The starting design was a nanobody (VHH) directed against N-acetyltransferase 9 from Smittium culicis, or possibly a single domain of that protein.

Target sequence: MIGDVNLYINDDYNPKRAEIEVMIADNKFRGQGIAQEALELMMKFSVTKIGITTFYGRILEKNAASIGLFKKLGFIQTERSEFFKQVTLELQLDDDNVEEYKNAYNLVKVQNYA

Starting nanobody: QVQLVESGGGLVQAGGSLRLSCAASGSVSSEDAMGWYRQAPGKQRELVATIIGEIIKIYADSVKGRFTISRDNAKNTVYLQMNSLKPEDTAVYYCRHQSAYSSDSDAYWGQGTQVTVSS

Residues are numbered sequentially along each chain, not by an antibody scheme. All structures and effects on binding described here were computed, not measured.

The nanobody's CDR2 ran alongside a target strand, with the backbone of binder residues Ile55, Lys57, Tyr59 and framework Asp61 hydrogen-bonding to target Val5, Leu7 and Ile9. Binder Ile56 and Ile58 reached toward the neighbouring helix, while Ala33, Thr50 and Ile52 rested against its Phe45. Salt bridges joined binder Lys57 to target Asp4, and binder Lys64 to target Glu19 and Glu21. From CDR3, Gln98 and Tyr101 met target Lys49 and Tyr113, respectively.

## Variant 1: Ile58Leu

Ile58Leu, in CDR2, weakened the modelled interaction. Isoleucine had nestled among target Leu7, Ile9, Met42, Phe45 and Ile50, whereas leucine lost Ile9 and Ile50. The side chains are equal in size but branch differently, suggesting that this hydrophobic pocket selected for shape. A new backbone hydrogen bond from binder Ala100 to target Lys109 did not compensate.

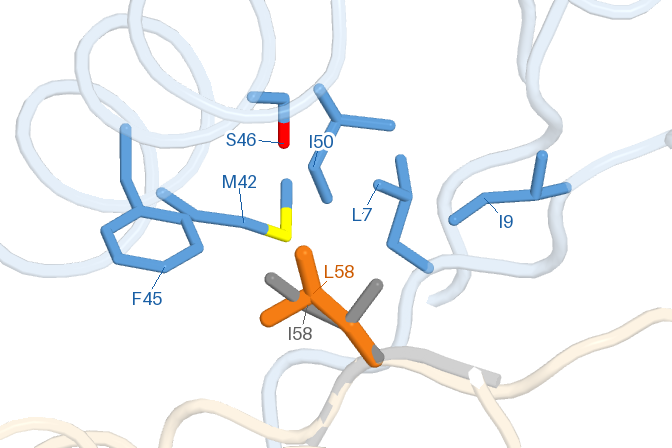
Ile58Leu beside target Leu7, Ile9, Met42, Phe45 and Ile50, with the old side chain gray, the new one orange and target residues blue. The close-ups each come from a single predicted structure, whose polar contacts are dashed; the text counts only contacts that most of the models share.

## Variant 2: Glu31Lys

Glu31Lys, in CDR1, left predicted binding about the same. Glutamate had only grazed target Tyr113, and lysine found no lasting partner. Binder Tyr101 also lost contact with Tyr113. Charge at this peripheral position seemed to matter little, and the starting design was kept.

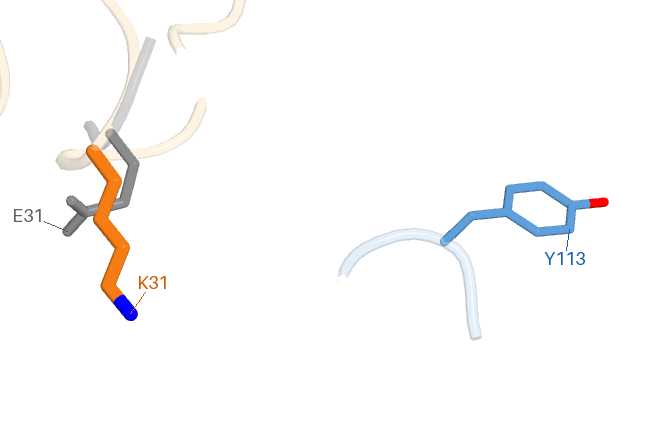
Glu31Lys near target Tyr113.

## Variant 3: Ala33His and Tyr101Val

Ala33His in CDR1 and Tyr101Val in CDR3 together underperformed in silico. The new residues retained their respective partners, target Phe45 and Tyr113, and binder Asp61 gained target Asn10. These contacts did not explain the decline, which could not be assigned to either mutation.

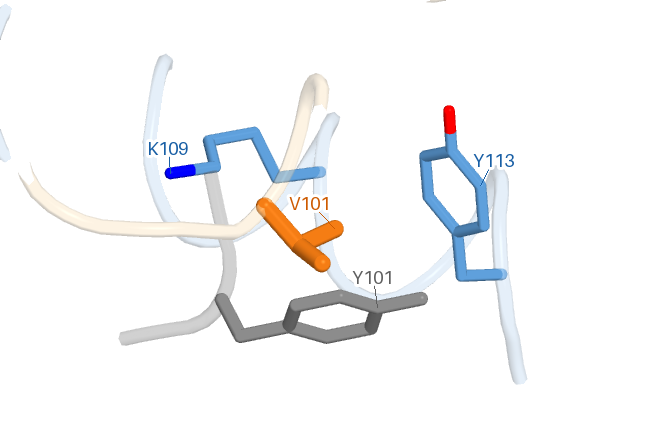
Tyr101Val with target Lys109 and Tyr113.

## Variant 4: Ile56Leu

Ile56Leu, in CDR2, was predicted to diminish binding. Leucine kept the contacts with target Ala38, Leu41 and Met42 and added Val5, while binder Ala100 gained a backbone hydrogen bond to target Tyr105. However, binder Ile55 lost Ala38. Isoleucine, whose branching suits an extended backbone, may have seated this stretch better.

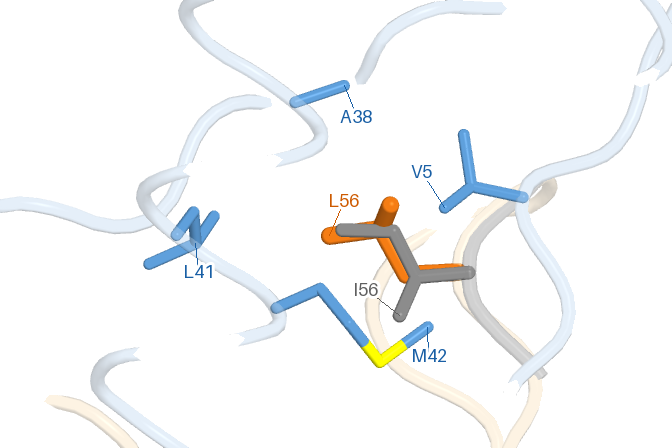
Ile56Leu among target Val5, Ala38, Leu41 and Met42.

## Variant 5: Asp32Asn

Asp32Asn made no appreciable difference to the modelled interaction. Neither side chain at this CDR1 position touched the target consistently, so removing the charge apparently had little to act on.

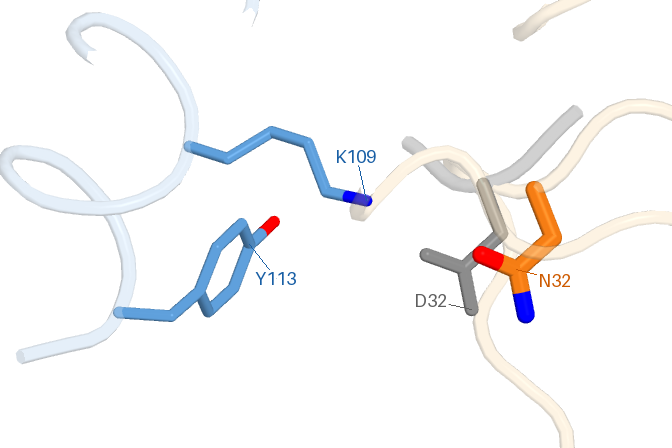
Asp32Asn with target Lys109 and Tyr113.

## Variant 6: Ile52Thr and Ile55Trp

The CDR2 mutations Ile52Thr and Ile55Trp were predicted to destabilize the complex severely, and the nanobody could not be placed reliably. Ile52 had covered target Phe45, and Ile55 had lain against Gly3 and Ala38. Threonine offers less hydrophobic surface, and tryptophan might have crowded the strand pairing, but either explanation was tentative. The starting design remained the best so far.

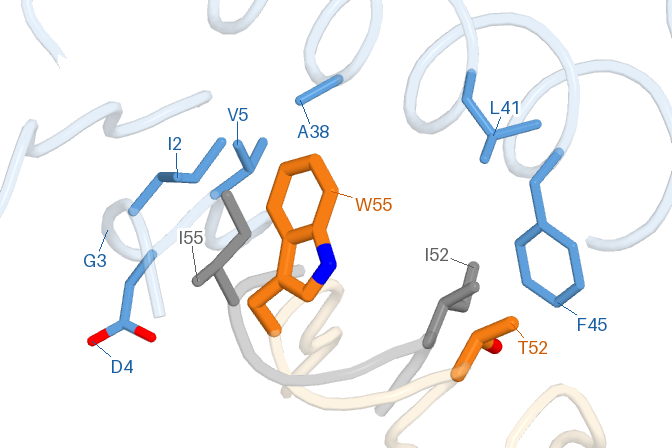
Ile55Trp and Ile52Thr with target Gly3, Val5, Ala38 and Phe45.

## Variant 7: Tyr101Gln and Ser105Asp

With Tyr101Gln and Ser105Asp, both in CDR3, the modelled interaction grew stronger. Glutamine gave up tyrosine's contact with target Tyr113 and merely brushed Lys109, while binder position 105 had no persistent partner before or after. Direct contacts thus did not account for the gain, although added negative charge might have suited a region bearing target Lys49 and Lys109. Both mutations were carried forward.

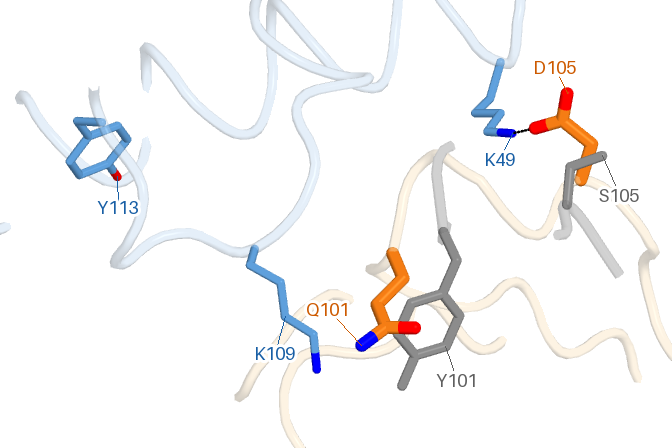
Tyr101Gln and Ser105Asp with target Lys49, Lys109 and Tyr113.

## Variant 8: Ile52Asn and Ile56Asp

Ile52Asn with Ile56Asp fell far below the best design so far in silico, leaving the binding position uncertain. These CDR2 isoleucines had covered target Phe45, Ala38, Leu41 and Met42. Burying an amide and a carboxylate against such nonpolar residues would probably cost hydration without supplying hydrogen-bond partners, though the two effects were not separated.

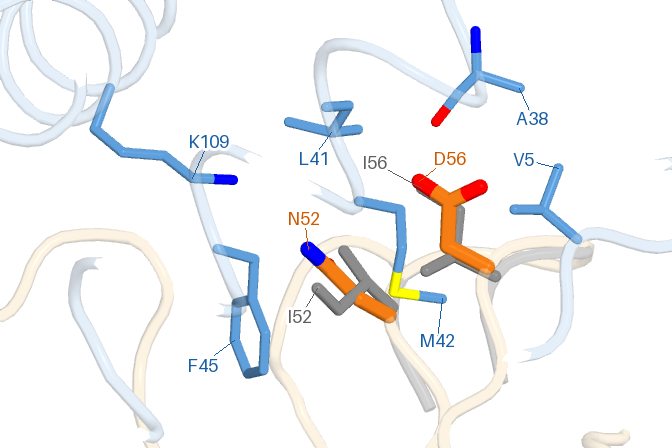
Ile56Asp and Ile52Asn with target Ala38, Leu41, Met42 and Phe45.

## Variant 9: Ala100Leu

Ala100Leu, in CDR3, was predicted to boost binding. Alanine had made no stable contact, but leucine reached target Leu41 and Phe45, and its backbone hydrogen-bonded to target Tyr105. The longer side chain plausibly extended the hydrophobic interface along the helix already held by CDR2. This became the best design so far.

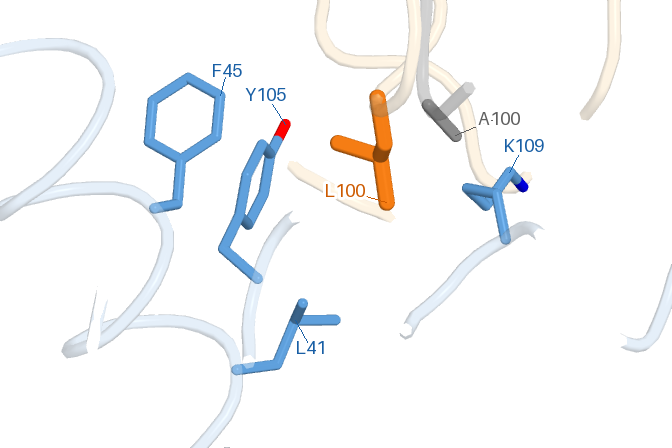
Ala100Leu with target Leu41, Phe45 and Tyr105.

## Variant 10: Gln101Tyr

The reversion Gln101Tyr performed on a par with the best design so far in silico. Glutamine now lay against target Lys109 and Tyr113, and tyrosine added Val108 and Asn112, with hydrogen bonds to Asn112 and Tyr113. The richer contacts brought no evident advantage, so glutamine stayed.

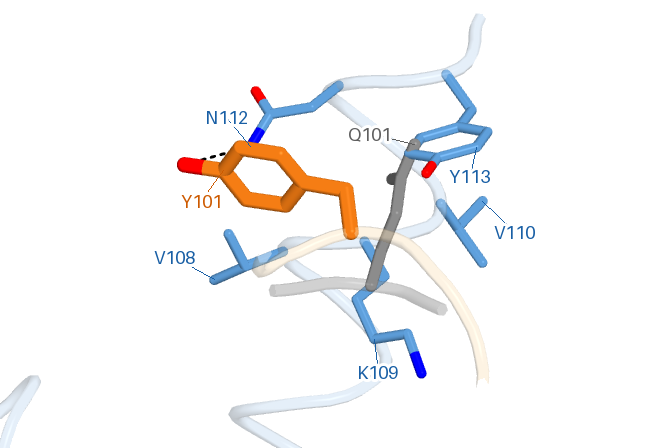
Gln101Tyr with target Val108, Lys109, Asn112 and Tyr113.

## Variant 11: Ser102Gly

Predicted binding held steady with Ser102Gly in CDR3. Serine's backbone hydrogen bond to target Lys49 disappeared, and glycine only skimmed Lys109. That bond therefore appeared dispensable, although the mutation was not adopted.

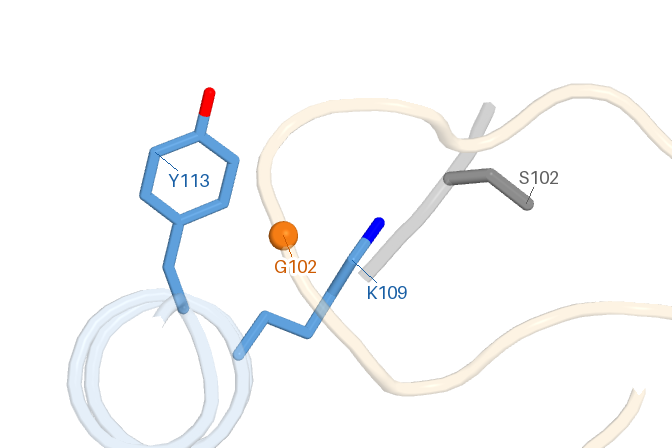
Ser102Gly with target Lys109 and Tyr113, the old binder laid onto the new pose.

## Variant 12: Ala33Thr and Tyr59Ser

Ala33Thr and Tyr59Ser together left the modelled interaction essentially unchanged and were not retained. Threonine still touched target Phe45. Serine preserved the backbone bonds to target Leu7 and Ile9 and the contact with Tyr8, suggesting that position 59 worked mainly through its main chain. Nearby, binder Ile55 exchanged target Gly3 for Asp4, and Ile56 gained Val5.

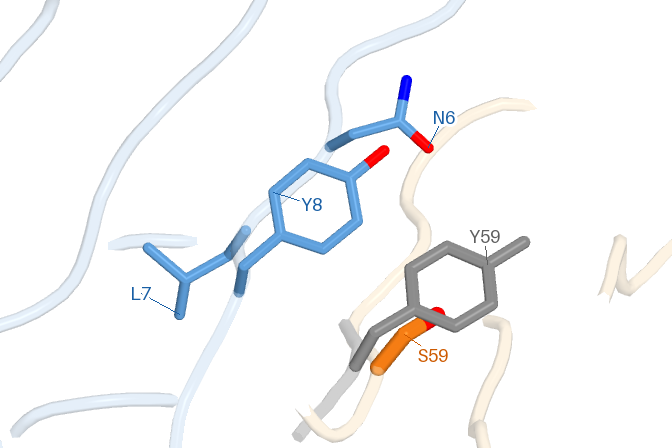
Tyr59Ser beside target Asn6, Leu7 and Tyr8.

## Variant 13: Ala33Phe and Leu100Glu

Combining Ala33Phe with Leu100Glu made the modelled interaction much weaker. Phenylalanine kept target Phe45 and reached Tyr105. Glutamate abandoned leucine's contacts with Leu41, Phe45 and Tyr105, hydrogen-bonding to target Asn112 instead. A charge probably suited the hydrophobic patch poorly, but the bulky ring at position 33 might also have displaced CDR3.

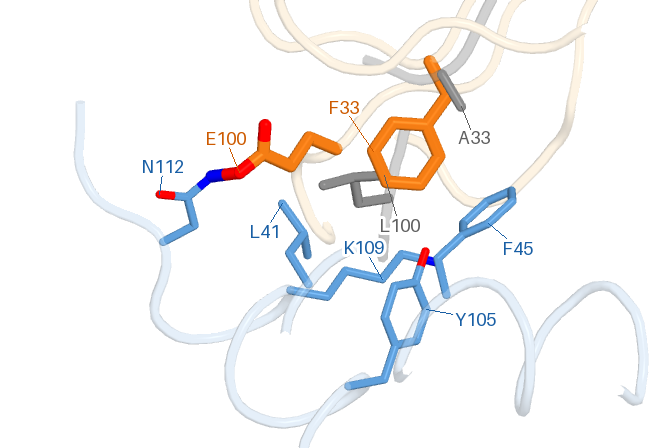
Leu100Glu and Ala33Phe with target Leu41, Phe45, Tyr105 and Asn112.

## Variant 14: Ala33Val and Ile55Phe

Ala33Val with Ile55Phe was predicted to stabilize the complex. Valine stayed against target Phe45. Ile55 had by now been touching target Ile2, Gly3, Phe29 and Ala38, and phenylalanine traded Gly3 and Ala38 for Ile34 while keeping the backbone bond to Val5. Its ring may have fitted this hydrophobic cluster better, although neither mutation was tested alone.

Elsewhere, binder Leu47, Ile56 and Gln101 gained target Ile9, Val5 and Val108, respectively, while Leu100 lost Phe45. A potentially repulsive approach between binder Glu46 and target Asp11 also disappeared. Both mutations were carried forward.

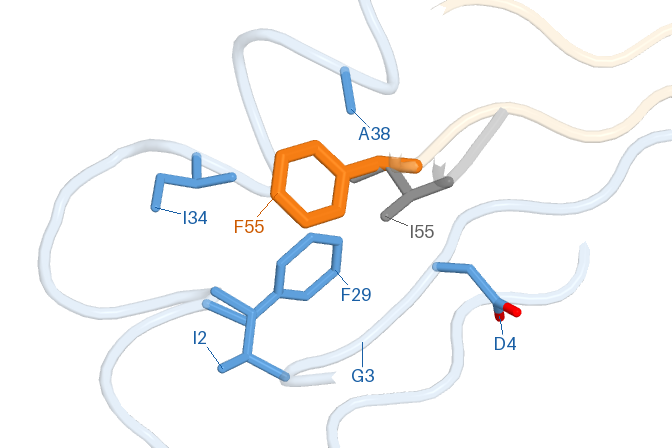
Ile55Phe with target Ile2, Gly3, Phe29, Ile34 and Ala38.

## Variant 15: Ile56Phe and Gln101Val

Ile56Phe and Gln101Val were predicted to diminish binding sharply, with no dependable model of the complex. Phenylalanine may have overfilled the space between target Val5, Ala38, Leu41 and Met42. Valine also lacked the amide through which Gln101 had come to hydrogen-bond to the backbone of target Val108. Either change could have contributed.

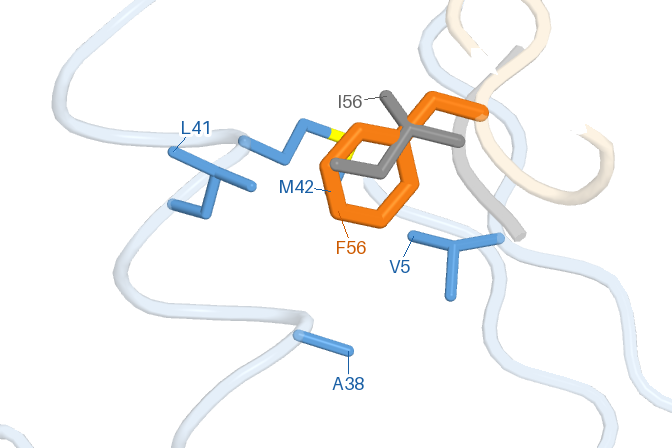
Ile56Phe among target Val5, Ala38, Leu41 and Met42.

## Variant 16: Ile56Arg and Leu100Arg

Ile56Arg with Leu100Arg underperformed by a wide margin in silico and yielded no trustworthy binding arrangement. Ile56 had occupied its nonpolar pocket, and Leu100 had rested on target Leu41 and Tyr105. Long, charged side chains were probably ill suited to these surfaces, though their separate effects were unknown.

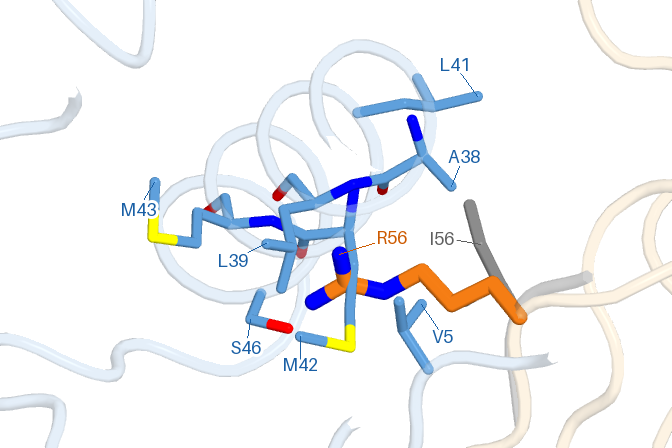
Ile56Arg with target Val5, Ala38, Leu41 and Met42, the variant laid onto the earlier design's pose.

## The resulting design

Variant 14 was the best overall, carrying Ala33Val, Ile55Phe, Ala100Leu, Tyr101Gln and Ser105Asp. It far outperformed the starting design in silico, and its interface was predicted with confidence.

Final nanobody: QVQLVESGGGLVQAGGSLRLSCAASGSVSSEDVMGWYRQAPGKQRELVATIIGEFIKIYADSVKGRFTISRDNAKNTVYLQMNSLKPEDTAVYYCRHQSLQSSDDDAYWGQGTQVTVSS

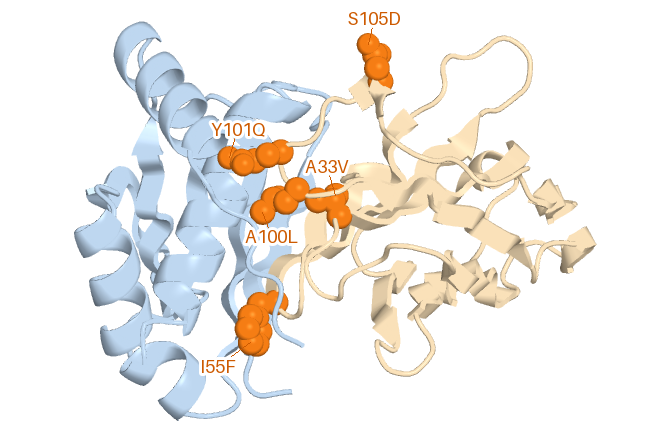
The final complex, with the target pale blue, the binder pale orange and side chains that differ from the start as orange spheres.

## What the target wants from a binder

The predictions favored a binder that paired its backbone with target Val5, Leu7 and Ile9 and covered the adjacent helix with well-fitted hydrophobic side chains. Isoleucine was preferred at binder positions 56 and 58, where even leucine fared worse. Leu100, reaching target Leu41 and Tyr105, gave the only gain traceable to a single mutation. The best design also set Phe55 against target Ile2, Phe29 and Ile34, and Val33 and Ile52 against Phe45. Its salt bridges, from binder Lys57 to Asp4, Lys64 to Glu19 and Glu21, and Asp104 to Lys49, went untested.

Binder positions 31, 32, 59 and 102 tolerated the substitutions tried, and position 101 accepted glutamine or tyrosine. The predictions disfavored designs with polar residues at 52, charges at 56 or 100, large rings at 33 or 56, tryptophan at 55 or valine at 101, although each of these warnings came from paired mutations.